# Fitting a minibinder to a Xenopus protein

How can a small helical protein grip a surface that sets a run of negative charges beside aromatic and aliphatic side chains? Charged groups need partners to replace the water they lose, while nonpolar groups need a close fit. This site on Up regulated post tail amputation-1 protein, from Xenopus laevis, poses both problems to a 66-residue minibinder.

Target sequence: MGISWASCVKNAENMEGRPPNYNSWQPGSSYTATIQNKAGDYLTSYIDDDDDDADVMFVPFAAKDPGVCDYTITEYNNTNDSPLSVAITFRVKEKTYRLCSNMKRDKKKIRQLCVKKRDLPPDKIHGTHCSFLFYMKNLSEDLYELQCADGLEQYLSYRKQKHAILKTVAVIHLDETCHMTISRN

Starting binder: NKRYRRLRKGAFRISRAVLDGKLPGVTVEEVYRTFLEIFRNDSPELGEQFKRDFAEFMAEYRREKR

Computed backbone of the complex, before any changes:
């Protein structure tokens, strides 16, 4: 009675045949929130009426006009055991904009937090990555890390106290510039 | 310079709200220093431009309220 280790390898089939880490995101509930860094500054998007992009800063005040600091957080349910995923959007007049990473690589490294004009996020999202979803990783009570689901290990952060960026982390722990207080309503 | 005009517009509107008493807990000096730092980080020339534009904004505001 011999057992061939080659025959043990032939049974690598998973359910559905999907690759590991495949995501199937479906939208759930939404709520409004402010997002503050460690210094207590508010994530704020500045955009003019006809713009397709925005400037995103952390500023020490929660002014509503013209800056936008009240974001819509839309939760996405996932079929795997990943952290809660969210889309982060805002509206100016009747146009919706979303925060995202720039996954297009033409000729430069991009560690930019981007804003793109778009109608509401799609109903279903499938794949290993998504540039406009963020894993909302709870550190304590209302404190989170926001990791873009772009597969590049990028976290919402800031530099020189004001500019919002996506920060690539090469080590196992993040510094406090990636810690965000998310206050619902 | 689209970025400058966009952010400057924000600074002026916030400053007006503070000056009109509609944004307690925030001072005009705080708004000015915040945006001056932002523009200085973009370039020294934009920082100096903002100083001039803000002074002009303040002068215009004072005339309107007299």
């Amino acid at each position: 009675m011999g057992i061939s280790w080659a025959s043990c390898v032939k049974n690598a089939e998973n359910m559905e045949g999907r690759p590991p880490n495949y995501n199937s995101w479906q939208p759930g509930s939404s709520y409004t929130a402010t997002i503050q860094n460690k210094a207590g500054d508010y994530l704020t998007s500045y955009i003019d009426d006809d713009d397709d992009d925005a400037d995103v800063m952390f500023v020490p005040f929660a002014a509503k006009d013209p800056g936008v600091c009240d974001y819509t957080i839309t939760e996405y349910n996932n079929t795997n055991d990943s952290p809660l995923s969210v889309a982060i959007t805002f509206r100016v007049k009747e146009k919706t904009y979303r925060l995202c990473s720039n996954m297009k690589r033409d000729k430069k490294k991009i560690r930019q937090l981007c804003v793109k004009k778009r109608d509401l996020p799609p109903d279903k999202i499938h794949g290993t990555h998504c540039s406009f979803l963020f894993y909302m990783k709870n550190l304590s009570e209302d404190l989170y890390e926001l990791q873009c689901a772009d597969g590049l290990e990028q976290y919402l952060s800031y530099r020189k106290q004001k500019h919002a960026i996506l920060k690539t982390v090469a080590v196992i722990h993040l510094d406090e510039t990636c810690h965000m207080t998310i206050s619902r309503n | 310079n689209k970025r400058y005009r966009r952010l400057r517009k924000g600074a002026f509107r916030i400053s007006r709200a503070v000056l009109d008493g509609k944004l307690p807990g925030v001072t005009v000096e705080e708004v000015y220093r915040t945006f001056l730092e932002i523009f200085r980080n973009d370039s020294p020339e934009l920082g100096e431009q903002f100083k001039r534009d803000f002074a002009e904004f303040m002068a215009e505001y004072r005339r309107e309220k007299r």

All structures and outcomes here are computed judgments of the interface, untested by experiment. Each mutant is compared with the working design, the best so far, and every change is in the binder.

## 1. Position 30

Glu30, in helix 2, rests against target Pro60. What does glutamine in place of Glu30 do?

Result: The mutant ranks about the same and is not kept. Gln30 only grazes target Pro60 and Phe61, so the charge here probably matters little.

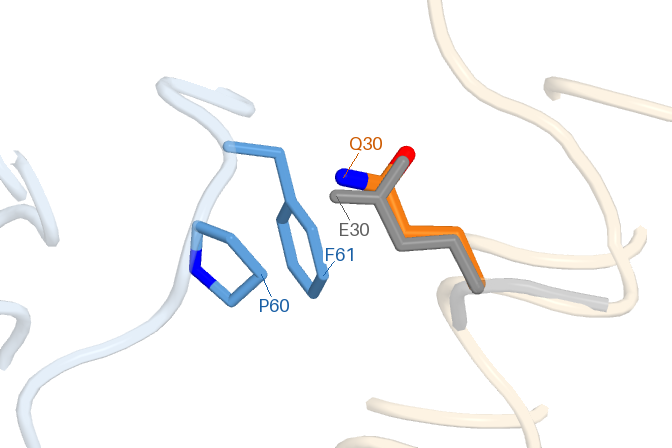
Glutamine in place of Glu30 near target Pro60 and Phe61, with the old side chain gray, the new orange and the target's residues blue. These views use one predicted model apiece and draw its polar contacts as dashes; some don't hold up in repeat predictions, and the text doesn't count them.

## 2. Positions 6, 13 and 37

In helix 1, Arg6 forms salt bridges with target Asp51, Asp53 and Asp55, and Arg13 with target Asp65. Glu37, in helix 2, skims target Gln161 and Lys162. What follows from phenylalanine in place of Arg6, leucine in place of Arg13 and serine in place of Glu37?

Result: The modelled interaction gets far weaker, with no reliable placement of the binder. Leaving those aspartates unpaired is the likely cost.

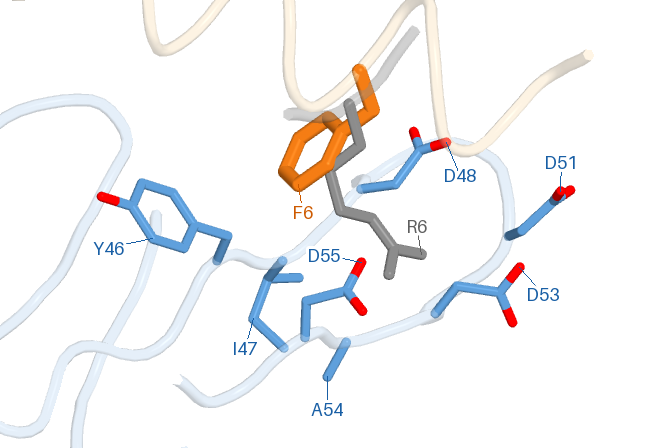
Phenylalanine in place of Arg6, with target Tyr46, Asp51, Asp53 and Asp55.

## 3. Positions 7, 30 and 37

Leu7, in helix 1, lies against target Tyr46; Glu30 meets target Pro60, and Glu37 skims target Lys162. How about phenylalanine in place of Leu7, isoleucine in place of Glu30 and glutamine in place of Glu37?

Result: Predicted affinity falls. The binder's position is too uncertain for contacts to explain why.

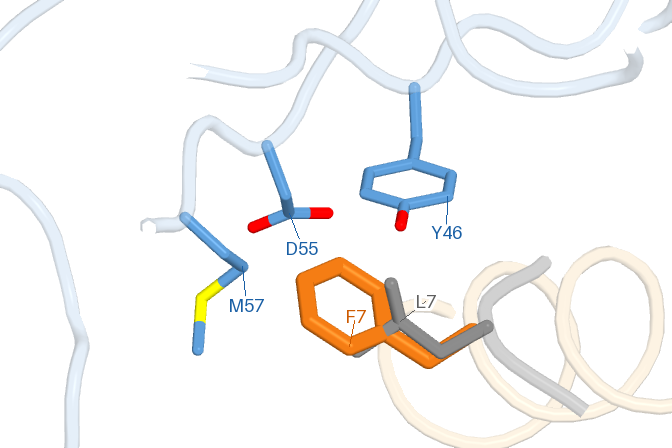
Phenylalanine in place of Leu7, with target Tyr46, Asp55 and Met57.

## 4. Position 42

Asp42, in helix 2, just brushes target His163. What happens with leucine in place of Asp42?

Result: The mutant ranks worse, and its docking is uncertain. So faint an original contact does not explain the loss.

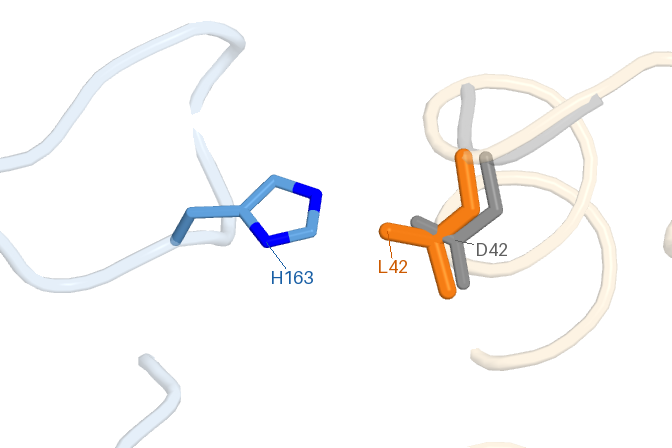
Leucine in place of Asp42, with target His163.

## 5. Position 26

Val26, in a loop, sits against target Phe61. How does tryptophan in place of Val26 fare?

Result: It is expected to be a much weaker binder, with no dependable bound arrangement. The indole may be too bulky here.

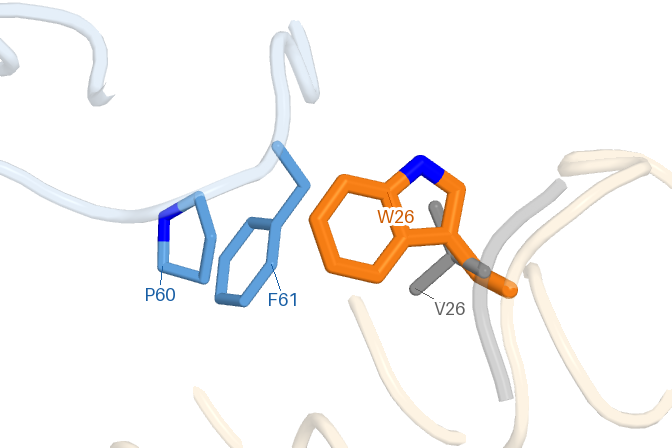
Tryptophan in place of Val26, overlaid on the earlier pose, with target Pro60 and Phe61.

## 6. Positions 6, 13 and 41

Arg6 and Arg13 pair with the target's aspartates, while Asn41, in helix 2, grazes target Lys160. What of lysine in place of Arg6, glutamate in place of Arg13 and glutamine in place of Asn41?

Result: Predicted affinity falls sharply, and the complex is poorly defined. Glu13 may repel target Asp65, and lysine may span the aspartates less well than arginine's broad guanidinium group.

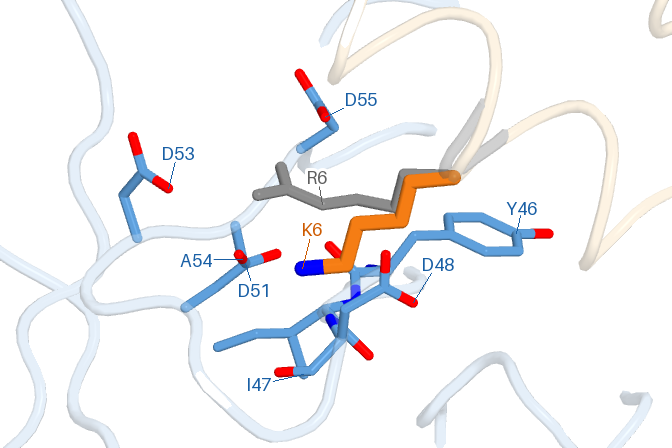
Lysine in place of Arg6, overlaid on the earlier pose, with target Asp51, Asp53 and Asp55.

## 7. Positions 10, 14 and 17

Along helix 1, Gly10 grazes target Tyr46 and Pro66, Ile14 lies against target Phe61 and Ala63, and Ala17 has no lasting contact. What comes of alanine in place of Gly10, arginine in place of Ile14 and asparagine in place of Ala17?

Result: The modelled interaction gets stronger, and this becomes the working design. Ala10 rests on target Tyr46, Arg14 hydrogen-bonds to the backbone of target Phe61, Ala62 and Lys64, and Asn17 brushes target Pro66. Closer packing and satisfied backbone carbonyls plausibly both help, although some contacts with target Phe61 disappear.

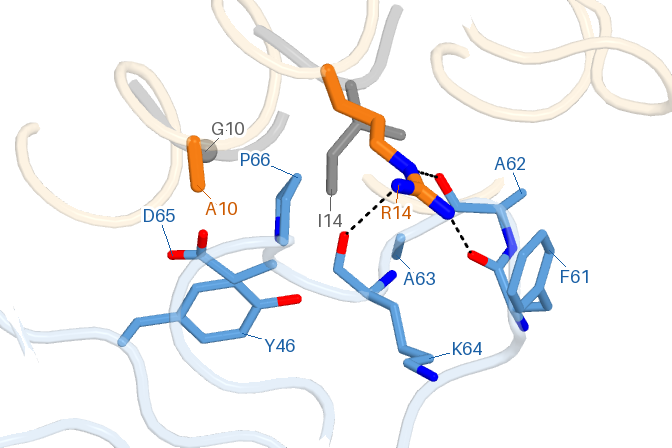
Arginine in place of Ile14 and alanine in place of Gly10, with target Tyr46 and Phe61 through Pro66.

## 8. Positions 24, 35 and 59

Phe35, in helix 2, touches target Tyr46 and Ala63; loop residue Pro24 and helix 3's Ala59 have no steady partners. What about glutamate in place of Pro24, tyrosine in place of Phe35 and glutamate in place of Ala59?

Result: This mutant ranks better, and all three changes carry forward. Tyr35 hydrogen-bonds to target Tyr46 and the backbone of target Ala63. Its hydroxyl is the likeliest explanation, though the glutamates, still without target contacts, could act indirectly.

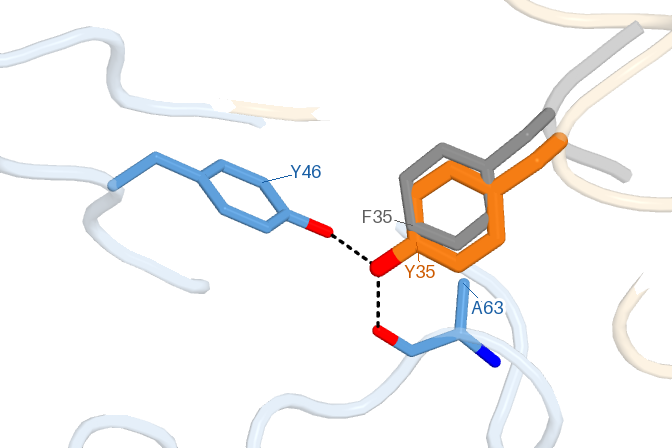
Tyrosine in place of Phe35, with target Tyr46 and Ala63.

## 9. Positions 3, 7 and 31

Arg3, in helix 1, pairs with target Asp55; Leu7 touches target Tyr46 and Met57; Val31, in helix 2, grazes target Ala62. Where do glutamine in place of Arg3, arginine in place of Leu7 and serine in place of Val31 lead?

Result: The mutant ranks far worse. Gln3 loses the salt bridge, Arg7 takes it up, and Ser31 has no steady contact. Moving the charge into a largely nonpolar spot may be a poor trade.

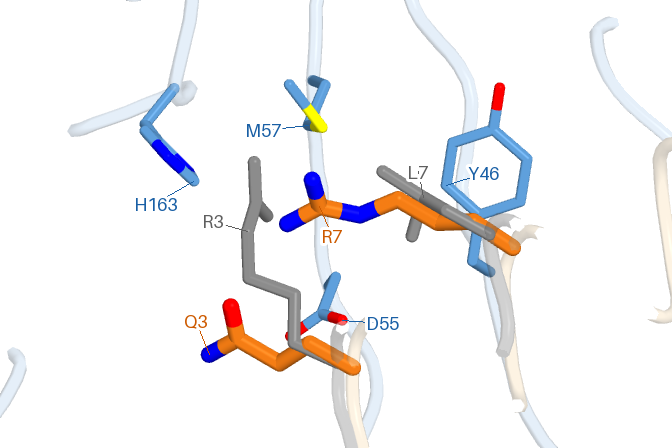
Arginine in place of Leu7 and glutamine in place of Arg3, with target Tyr46, Asp55 and Met57.

## 10. Positions 26, 38 and 41

Val26 touches target Phe61 and Ala62, helix 2's Ile38 meets target Lys162, and Asn41 has no steady partner. What do isoleucine in place of Val26, threonine in place of Ile38 and tyrosine in place of Asn41 bring?

Result: A much weaker binder is expected. Ile26 keeps its partners and Tyr41 reaches target Gln161, but Thr38 only skims target Met57. Lost nonpolar contact at position 38 may contribute.

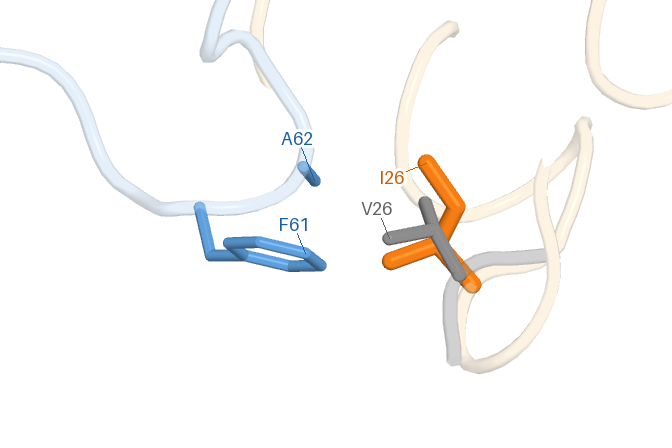
Isoleucine in place of Val26, with target Phe61 and Ala62.

## 11. Position 7

Leu7 lies against target Tyr46 and Met57. What does phenylalanine in place of Leu7 do alone?

Result: Predicted affinity falls. Phe7 keeps those partners and adds target Asp55, while the binder's Arg3, Thr34 and Ile38 lose or swap contacts. The ring probably crowds a space that suits leucine.

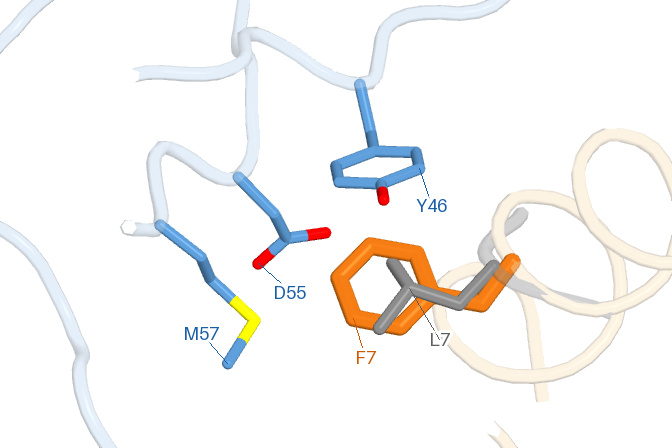
Phenylalanine in place of Leu7, with target Tyr46, Asp55 and Met57.

## 12. Positions 13, 14 and 35

Arg13 pairs with target Asp65, Arg14 bonds to the target's backbone, and Tyr35 to target Tyr46 and Ala63. What happens with aspartate in place of Arg13, isoleucine in place of Arg14 and glutamate in place of Tyr35?

Result: The modelled interaction gets much weaker, and no trustworthy complex emerges. Removing hydrogen-bond donors while adding negative charge near an acidic surface probably accounts for it.

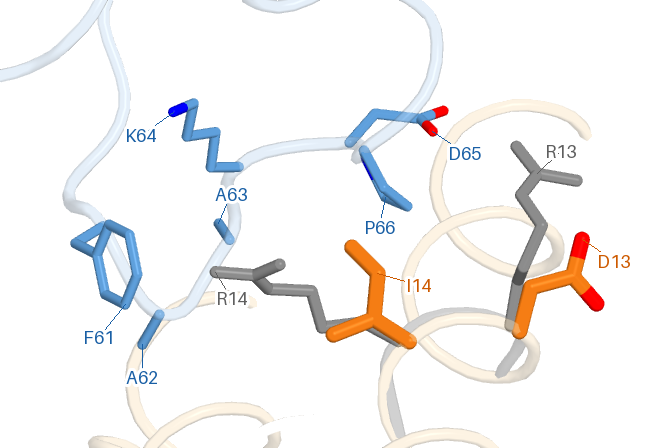
Isoleucine in place of Arg14 and aspartate in place of Arg13, overlaid on the earlier pose, with target Phe61 through Pro66.

## 13. Positions 10, 14 and 31

Ala10 rests on target Tyr46, Arg14 bonds to the backbone of target Phe61, Ala62 and Lys64, and Val31 grazes target Ala62. How do glycine in place of Ala10, histidine in place of Arg14 and isoleucine in place of Val31 compare?

Result: The mutant ranks worse. Gly10 hardly reaches Tyr46, His14 misses the bond to Phe61, and Ile31 still only grazes Ala62. Shorter reach at positions 10 and 14 is a plausible cause.

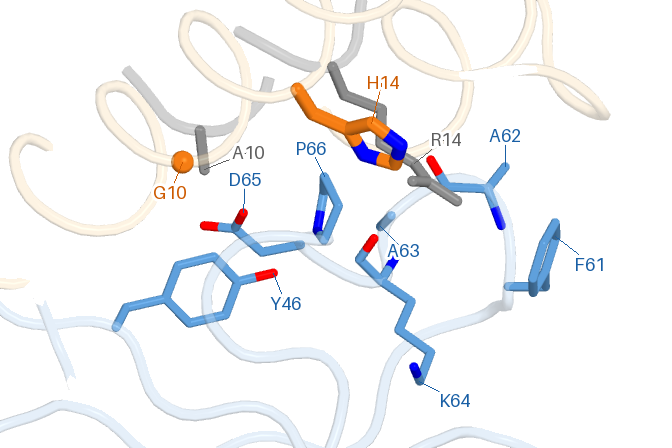
Histidine in place of Arg14 and glycine in place of Ala10, with target Tyr46, Phe61, Ala62 and Lys64.

## 14. Positions 2, 7 and 26

Lys2, in helix 1, pairs with target Asp51 and Asp53; Leu7 touches target Tyr46 and Met57, and Val26 target Phe61 and Ala62. What of asparagine in place of Lys2, histidine in place of Leu7 and leucine in place of Val26?

Result: Predicted affinity falls steeply, leaving the binder's placement in doubt. Lost charge and altered packing could each be responsible.

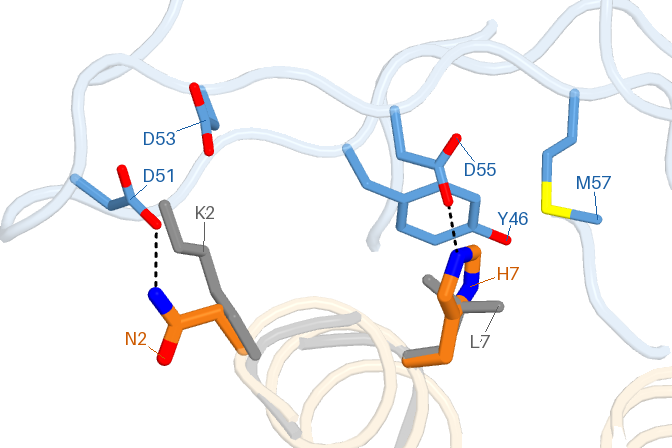
Histidine in place of Leu7 and asparagine in place of Lys2, with target Tyr46, Asp51, Asp53 and Met57.

## 15. Position 23

Leu23, in a loop, has no lasting target contact. What does alanine in place of Leu23 do?

Result: The mutant is expected to be a stronger binder and becomes the working design. Ala23 has no steady partner either, and some contacts elsewhere vanish, so the interface contacts do not explain the gain.

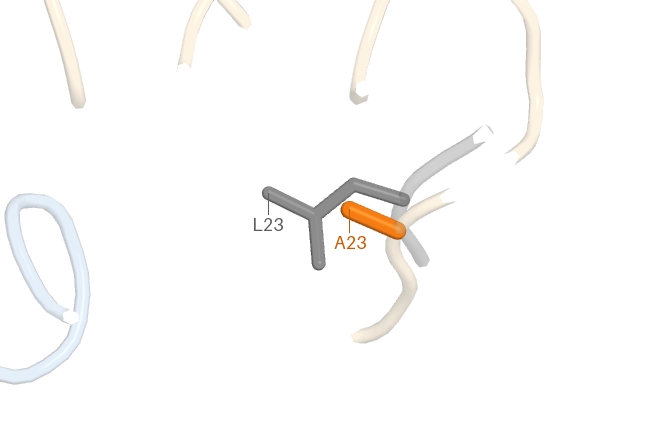
Alanine in place of Leu23, with no target residue close enough to draw.

## 16. Positions 2, 7 and 38

Lys2 pairs with target Asp53, Leu7 touches target Tyr46, and Ile38 target Met57. What follows from tyrosine in place of Lys2, phenylalanine in place of Leu7 and valine in place of Ile38?

Result: It ranks far worse. Tyr2 and Val38 lose steady contact, while Phe7 spreads onto target Asp55 and Met57. Those losses probably compound the cost seen with Phe7 alone.

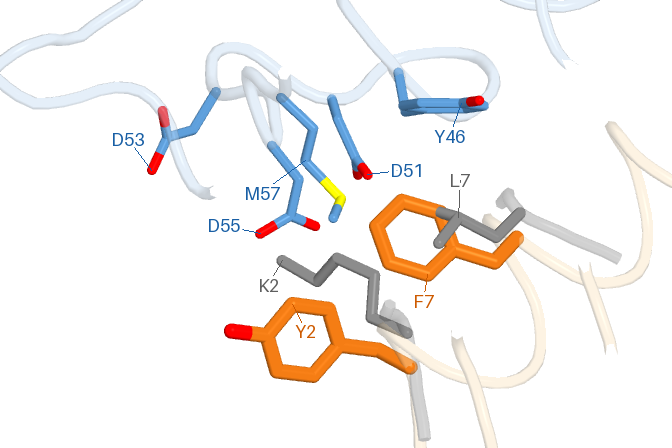
Phenylalanine in place of Leu7 and tyrosine in place of Lys2, with target Tyr46, Asp53, Asp55 and Met57.

## 17. Positions 2, 30 and 35

Lys2 pairs with target Asp53, Glu30 grazes target Ala62, and Tyr35 hydrogen-bonds to target Tyr46. How about glutamate in place of Lys2, serine in place of Glu30 and methionine in place of Tyr35?

Result: The modelled interaction gets far weaker. Glu2 sits near the like charge of target Asp51, Met35 touches only target Ala63, and Ser30 still grazes Ala62. Repulsion and the missing hydrogen bond likely both count.

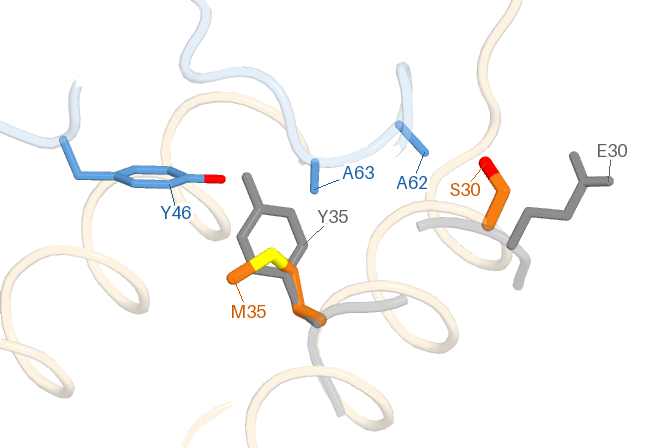
Methionine in place of Tyr35 and serine in place of Glu30, with target Tyr46, Ala62 and Ala63.

## What this target wants

The best design is mutant 15, which carries Ala10, Arg14, Asn17, Ala23, Glu24, Tyr35 and Glu59. It ranks far better than the start, and its interface is predicted with confidence.

Final binder: NKRYRRLRKAAFRRSRNVLDGKAEGVTVEEVYRTYLEIFRNDSPELGEQFKRDFAEFMEEYRREKR

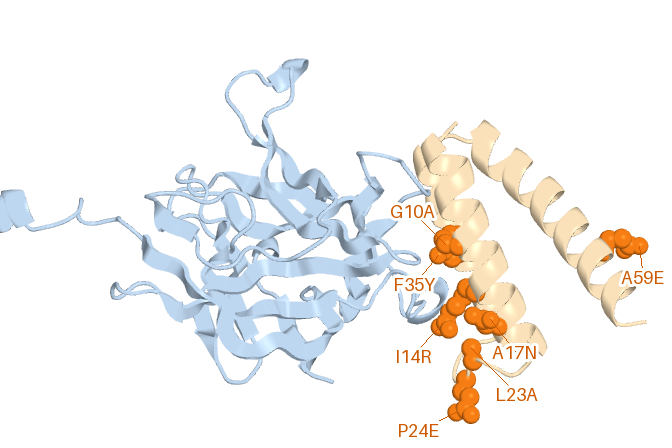
The final complex, with the target pale blue, the binder pale orange and side chains that differ from the start as orange spheres.

The predictions favor a positive face on helix 1: Lys2, Arg3 and Arg6 against target Asp51, Asp53 and Asp55, Lys9 against target Asp48, and Arg13 against target Asp65. They favor long-reaching Arg14 for the backbone of target Phe61, Ala62 and Lys64. Around target Tyr46 they prefer aliphatic Leu7, small Ala10 and hydrogen-bonding Tyr35, with Val26 against target Ala62 and Ile38 against target Met57. Away from the contacts, alanine outranks leucine at position 23.

They disfavor neutralizing or reversing helix 1's charges and shortening Ile38, though that evidence comes from combined changes. Single changes argue against phenylalanine at position 7, tryptophan at 26 and leucine at 42.